The target is a bacterial SCP2 sterol-binding domain-containing protein.

Target sequence: MRRSTTPMATQYHCTIADETIAVQLGKHEKPSITISMNESDYLDMINGKLNGQMAFMTGKLKIAGDMGLALKLQSLFKSRVGGTPATTVQQVIDGMAENFNKDASKGLNAIYQFDLA

Starting nanobody, numbered sequentially along the chain: QVQLQESGGGLVQAGDSLRLSCAASGRTSDILVVGWFRQAPGKEREFVAGIMSINGAAHYADFVKGRFTISRDNVKNTVYLQMNSLKPEDTAVYYCAARVYRRGGSTASDYDYWGQGTQVTVSS

Predicted structure:
Amino acid sequence: MRRSTTPMATQYHCTIADETIAVQLGKHEKPSITISMNESDYLDMINGKLNGQMAFMTGKLKIAGDMGLALKLQSLFKSRVGGTPATTVQQVIDGMAENFNKDASKGLNAIYQFDLA
Amino acid sequence: QVQLQESGGGLVQAGDSLRLSCAASGRTSDILVVGWFRQAPGKEREFVAGIMSINGAAHYADFVKGRFTISRDNVKNTVYLQMNSLKPEDTAVYYCAARVYRRGGSTASDYDYWGQGTQVTVSS
């Protein structure tokens, strides 16, 4: 199947409150933090091939908003290293609730916006 | 509002070591990341190593392979790059650069502050 000439950007957001997570496609009006990456770099990071702090240091990952929330992000989800790699963002989204670390989210009330190109 | 000055470059033989320094002045409390980059003639500038101010975490490009160590002295506002086992392919101008918290303290800049660079030349 031939793809269109313009790749679709993926936007989704995670609402974390009361030790639960809700994931929705689209753009949130007022996120606590926005994380922006190329989709391929995002998948590399999720799959353990690209370190998140390294992605930030090299400019592959951009952050707007609360930096403390960005640092917290790594503890909020189980690692995919050693499992089946995700090849699409939808696969990552579909698994987020299962991979969510409730204990690490204690006291957290935040909306994480992901803007992937 | 942040000024960076590199020092410590020079001409050395393959296998030698050098220690580069990046002295920061101005609004150094705004610094989030200090990174070292290098650019060889005819090549694009590439990331070498970086260190986070908040937790001291250090990260390295794959080509470093344990030969270089980044560290900091918060009292002197200086970041160091210890370069061991130098190879001719490490020959380049080395730059330090900083990302800072933007006004308001919540959003990181790009690398907006750069030193003038220090030459490292490794002969075989």
């Amino acid at each position: 199947m031939r793809r269109s000439t313009t790749p679709m950007a993926t936007q989704y957001h995670c609402t974390i409150a009361d030790e639960t997570i809700a994931v929705q496609l689209g753009k949130h009006e007022k996120p606590s933090i926005t994380i922006s990456m190329n989709e391929s770099d995002y998948l590399d990071m999720i799959n353990g091939k690209l370190n998140g702090q390294m992605a930030f240091m090299t400019g592959k990952l951009k952050i707007a908003g609360d930096m403390g929330l960005a640092l917290k992000l790594q503890s909020l989800f189980k690692s995919r290293v050693g499992g089946t790699p995700a090849t699409t963002v939808q696969q990552v989204i579909d698994g987020m609730a299962e991979n969510f670390n409730k204990d690490a989210s204690k006291g957290l009330n935040a909306i994480y916006q992901f803007d992937l190109a | 509002q942040v000024q960076l000055q590199e020092s410590g470059g020079g001409l050395v033989q393959a296998g030698d070591s050098l220690r580069l320094s990046c002295a920061a002045s101005g609004r150094t409390s705004d610094i989030l990341v200090v990174g070292w980059f290098r650019q060889a003639p005819g090549k694009e500038r590439e990331f070498v190593a970086g260190i986070m101010s908040i937790n001291g975490a250090a990260h390295y490009a794959d080509f470093v392979k344990g030969r270089f160590t980044i560290s900091r002295d918060n009292v002197k506002n200086t970041v160091y790059l210890q370069m061991n086992s130098l190879k001719p392919e490490d020959t380049a101008v080395y730059y330090c650069a900083a990302r800072v918290y933007r006004r308001g303290g919540s959003t990181a800049s790009d690398y907006d502050y750069w030193g003038q660079g220090t030459q490292v030349t490794v002969s075989s």

All structures and changes in binding described here are computational predictions, and none has been checked by experiment.

## Design 1: N55D

Binder Asn55, in CDR2, only grazes target Gln53. With N55D, predicted affinity increases, and this design becomes the baseline. Asp55 forms a hydrogen bond with Gln53, probably because its carboxylate is a good acceptor for the glutamine amide.

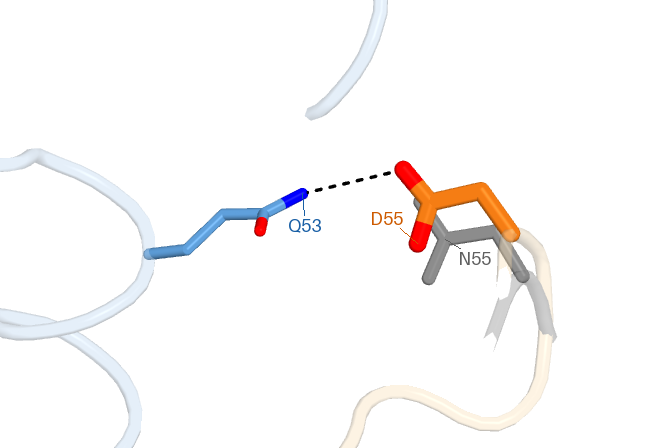
N55D beside target Gln53, with the old side chain in gray, the new one in orange and the target residue in blue. The close-ups each come from a single predicted structure, whose polar contacts are dashed; a bond that most other predictions lack is treated as absent in the text.

## Design 2: I54L+D55S

In CDR2, Ile54 rests against target Leu71, and Asp55 hydrogen-bonds to target Gln53. The double substitution falls far behind in the prediction and is dropped. No reliable binding pose emerges. Serine may be too short to reach Gln53, but this design alone cannot separate the two changes.

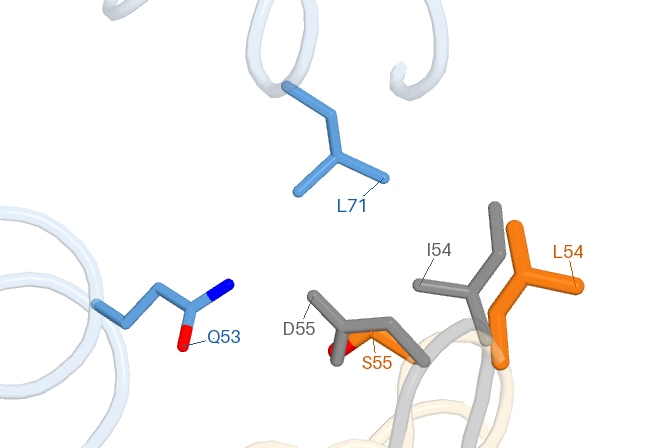
I54L+D55S laid onto the baseline pose, with target Gln53 and Leu71.

## Design 3: Y111N

Tyr111, in CDR3, lies against target Met57 and hydrogen-bonds to its backbone. Y111N underperforms in silico, leaving the baseline unchanged. The variant cannot be placed on the target with confidence. Asparagine is polar, but it probably lacks both the reach and the packing surface of tyrosine.

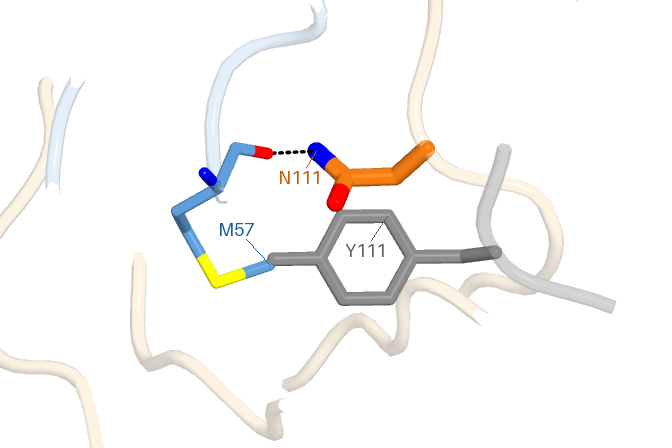
Y111N with target Met57.

## Design 4: I51M+G105K

Ile51 in CDR2 and Gly105 in CDR3 make only marginal contact with target Met57 and Gly65, respectively. Predicted affinity is essentially unchanged by I51M+G105K, and neither substitution is kept. Binder Met51 remains at the fringe of Met57, and Lys105 finds no stable partner, suggesting that both positions are peripheral. The hydrogen bond from Asp55 to target Gln53 also disappears, at no evident cost, so that bond may not fully explain the gain in design 1.

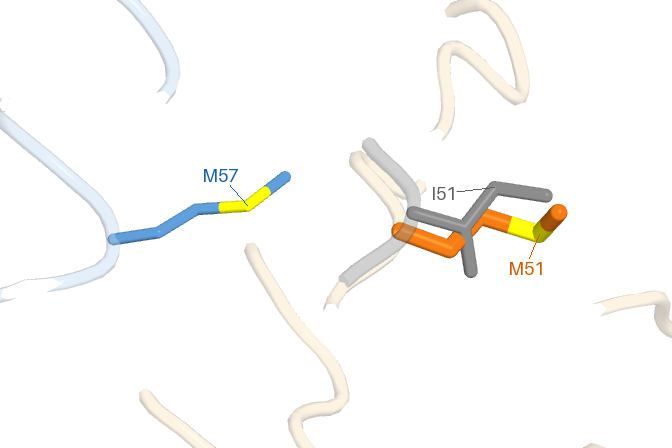
I51M with target Met57.

## Design 5: Y111I

Y111I puts a branched aliphatic side chain in place of the tyrosine that contacts target Met57 and bonds to its backbone. The result is a poorer predicted binder, so Tyr111 stays. No dependable pose is found. Isoleucine has neither a ring nor a hydroxyl, and hydrophobicity alone appears insufficient here.

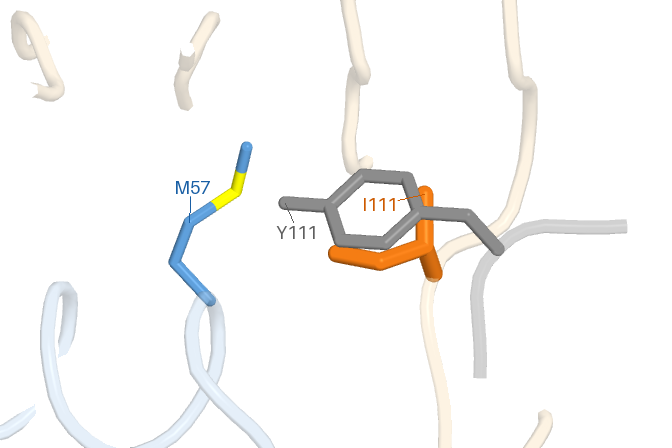
Y111I with target Met57.

## Design 6: R99L+S109G

In CDR3, Arg99 packs against target Phe56 and hydrogen-bonds to its backbone, while Ser109 leans on target Lys62. The modelled interaction gets much stronger with R99L+S109G, and both join N55D in the baseline.

Leu99 keeps the Phe56 packing without the hydrogen bond, and Gly109 brushes target Phe56, Gly59, Leu61 and Lys62. Elsewhere, binder Thr107 gains contact with Lys62, and binder Met52 loses its packing against Phe56. Leucine may suit the aromatic surface better than a partly buried charge, and glycine may let the loop settle more easily. Neither substitution is tested alone, so the gain belongs to the pair.

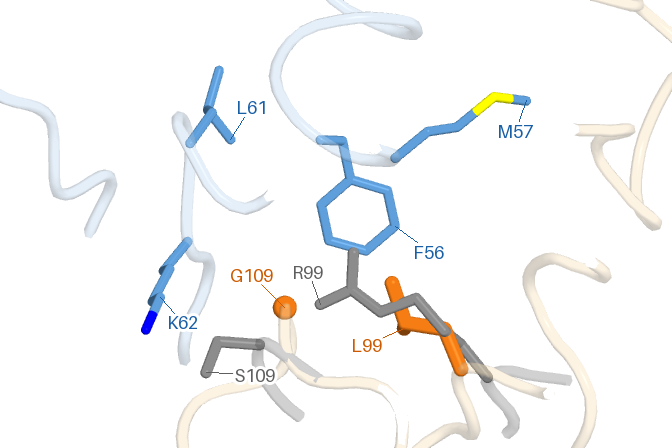
R99L+S109G with target Phe56, Met57, Leu61 and Lys62.

## Design 7: V33I

Val33, in CDR1, sits against target Phe56 and Met57. Predicted affinity decreases with V33I, and valine is retained. Ile33 touches the same residues, but target Gln53 loses its packing with binder Met52 and its hydrogen bond with binder Asp55. The extra carbon may crowd a snug site and displace the neighbouring CDR2.

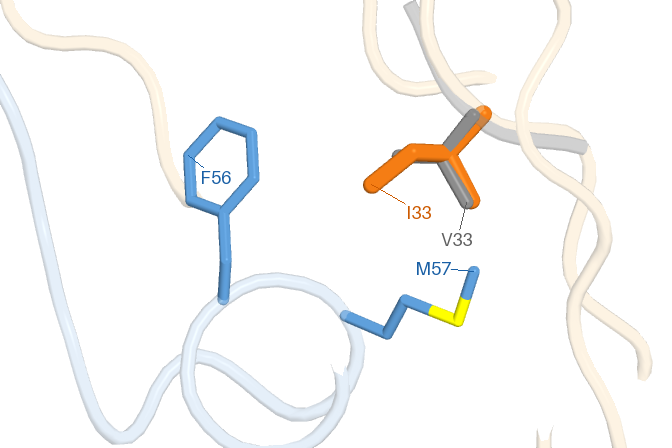
V33I with target Phe56 and Met57.

## Design 8: H59G

His59, in CDR2, hydrogen-bonds to target Gln53 and packs against Gln53, Met54 and Met57. H59G comes out behind in the prediction and is not carried forward. Gly59 scarcely reaches the methionines, and binder Met52 and Asp55 also lose their hold on Gln53. The imidazole probably both covers this helical surface and helps position the target glutamine.

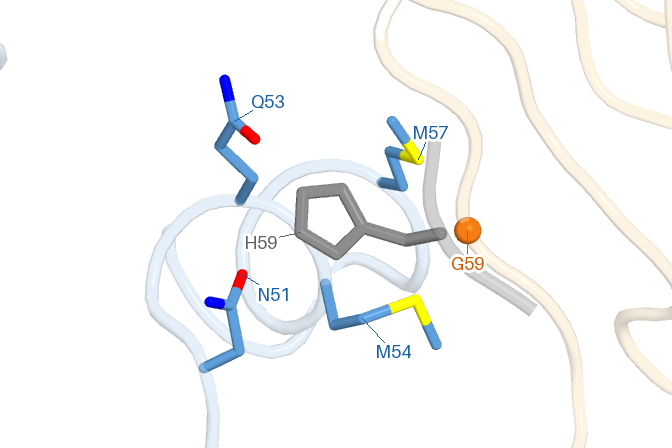
H59G with target Asn51, Gln53, Met54 and Met57.

## Design 9: I54L

I54L, now on its own, changes the branching of the CDR2 side chain that meets target Leu71. It performs about level with the baseline in silico and is not adopted. Leu54 preserves the contact, so either isomer seems to fit. This points to D55S, or the combination, as the problem in design 2, although the baseline has since changed.

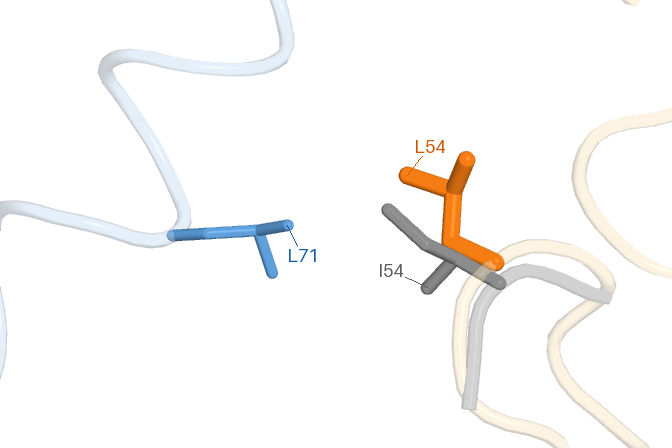
I54L with target Leu71.

## Design 10: L32V+G50S

Leu32 in CDR1 lightly touches target Phe56 and Met67, and Gly50 in CDR2 just reaches target Met57. L32V+G50S is a much poorer predicted binder and is discarded. With no trustworthy pose, the cause is uncertain. Valine could alter how CDR1 packs, or serine could take up room needed by Met57.

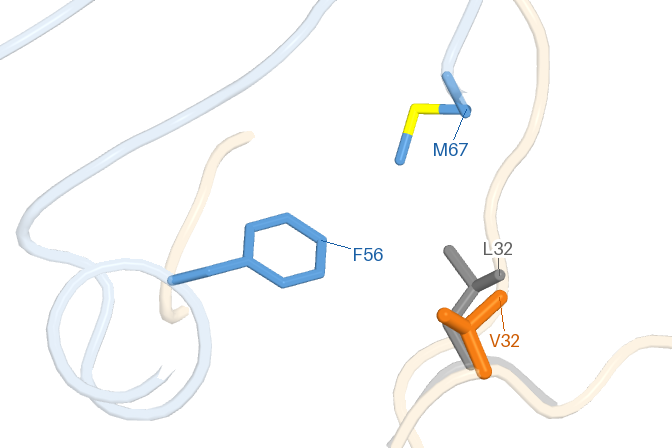
L32V laid onto the baseline pose, with target Phe56 and Met67.

## Design 11: G50R

G50R introduces a long, charged side chain where binder Gly50 skims target Met57. Predicted affinity decreases sharply, and the baseline stands. The complex again has no well-defined arrangement. Both designs that add a side chain here are consistent with glycine leaving space for the target helix, although only this one isolates the position.

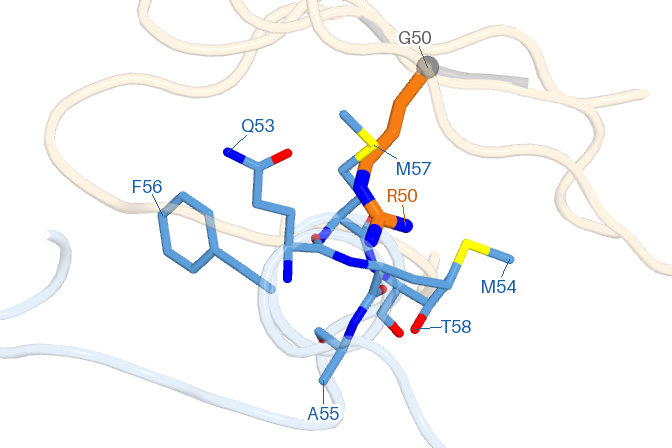
G50R laid onto the baseline pose, with target residues Gln53 through Thr58.

## Design 12: L32F+Y111M

This design alters binder Leu32, at the edge of target Phe56 and Met67, and binder Tyr111, which packs and hydrogen-bonds with target Met57. It underperforms by a wide margin in silico, and neither substitution is kept. No convincing pose results. Methionine cannot reproduce the tyrosine hydrogen bond, and phenylalanine may be too bulky for CDR1, but their shares of the loss are unknown.

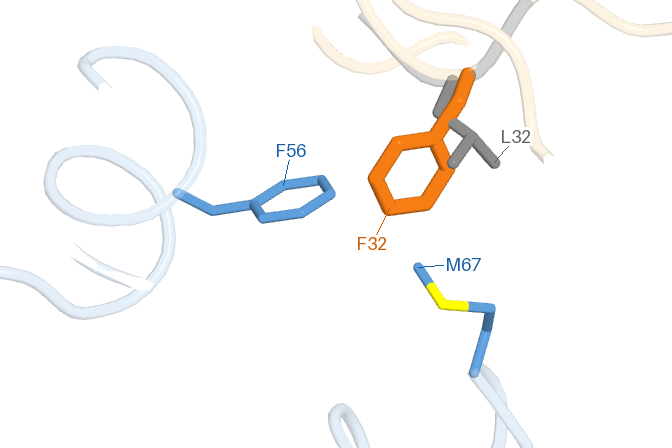
L32F laid onto the baseline pose, with target Phe56 and Met67.

## Design 13: Y111F

Y111F removes only the hydroxyl from the tyrosine that rests on target Met57 and bonds to its backbone. The modelled interaction gets much weaker, so tyrosine remains.

Phe111 still packs against Met57, but the hydrogen bond is gone. Also lost are the bond from binder Asp55 to target Gln53, the packing of binder Thr107 against target Lys62, and a backbone hydrogen bond between binder Ala108 and target Ile63. The hydroxyl therefore appears to anchor CDR3, which fits the losses with asparagine, isoleucine and the methionine-containing pair.

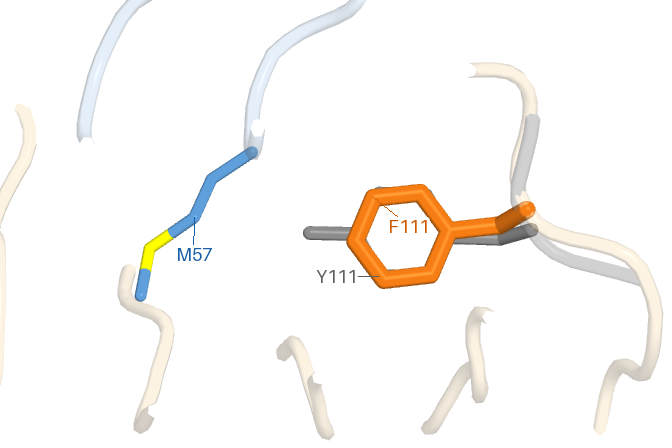
Y111F with target Met57.

## Design 14: D110S

Asp110, in CDR3, forms a salt bridge with target Lys62. D110S leaves predicted affinity about where it was, and the baseline keeps aspartate. Ser110 hardly contacts Lys62, while binder Met52 regains its packing against target Phe56. The salt bridge may contribute little overall, as is common when water competes for both charges.

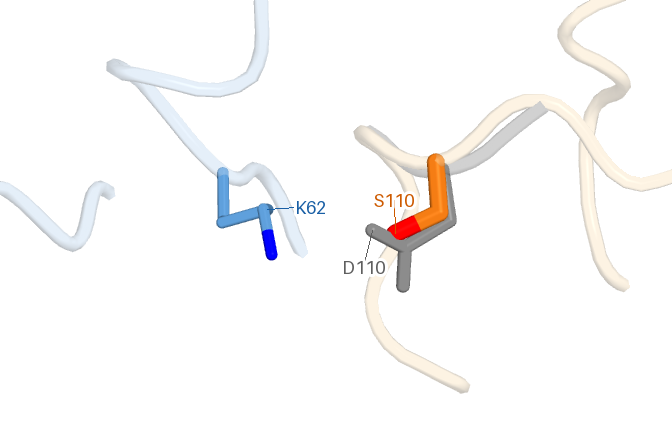
D110S with target Lys62.

## Design 15: A108G

Ala108, in CDR3, contacts target Phe56 and shares a backbone hydrogen bond with target Ile63. A108G outperforms the baseline in silico and is adopted.

The Gly108 backbone now hydrogen-bonds to target Lys62. Binder Thr107 gives up its packing against Lys62 and takes over both the Phe56 contact and the backbone bond to Ile63, while binder Met52 returns to Phe56. Removing the methyl group probably lets the loop realign along the target strand.

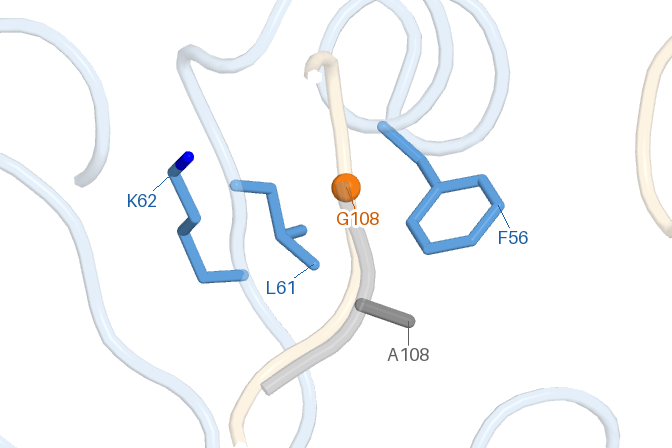
A108G with target Phe56, Leu61 and Lys62, the previous binder laid onto the new pose.

## Final design and target preferences

The best design is design 15, which carries N55D+R99L+A108G+S109G. It comes out far ahead of the starting nanobody in the prediction, and its interface is modelled with confidence.

Final sequence: QVQLQESGGGLVQAGDSLRLSCAASGRTSDILVVGWFRQAPGKEREFVAGIMSIDGAAHYADFVKGRFTISRDNVKNTVYLQMNSLKPEDTAVYYCAALVYRRGGSTGGDYDYWGQGTQVTVSS

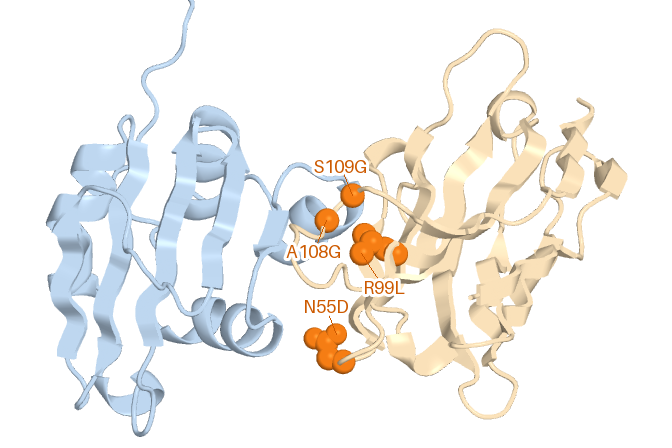
The final complex, with the target in pale blue, the binder in pale orange and the side chains that differ from the start as orange spheres.

The predictions favor a close hydrophobic fit around target Phe56 and Met57, supplied by binder Val33, Phe47, Met52 and Leu99. Binder Tyr101 extends this surface to target Met67 and bonds to the Gly65 backbone, while isoleucine or leucine at binder position 54 covers target Leu71. The roles of Phe47, Met52 and Tyr101 rest on modelled contacts alone.

Among the binder's polar contacts, the clearest preference is for tyrosine at 111, bonded to the target Met57 backbone. Histidine at 59 and aspartate at 55 are favored opposite target Gln53, whereas the charge at 110 appears dispensable. Glycines at 108 and 109, the latter tested only with Leu99, seem to let the CDR3 backbone bond to target Phe56, Lys62 and Ile63.

The predictions argue against replacing binder Tyr111, stripping the His59 side chain, or adding bulk at Val33 or Gly50. Leu32 is also best left alone, although it was changed only alongside other substitutions.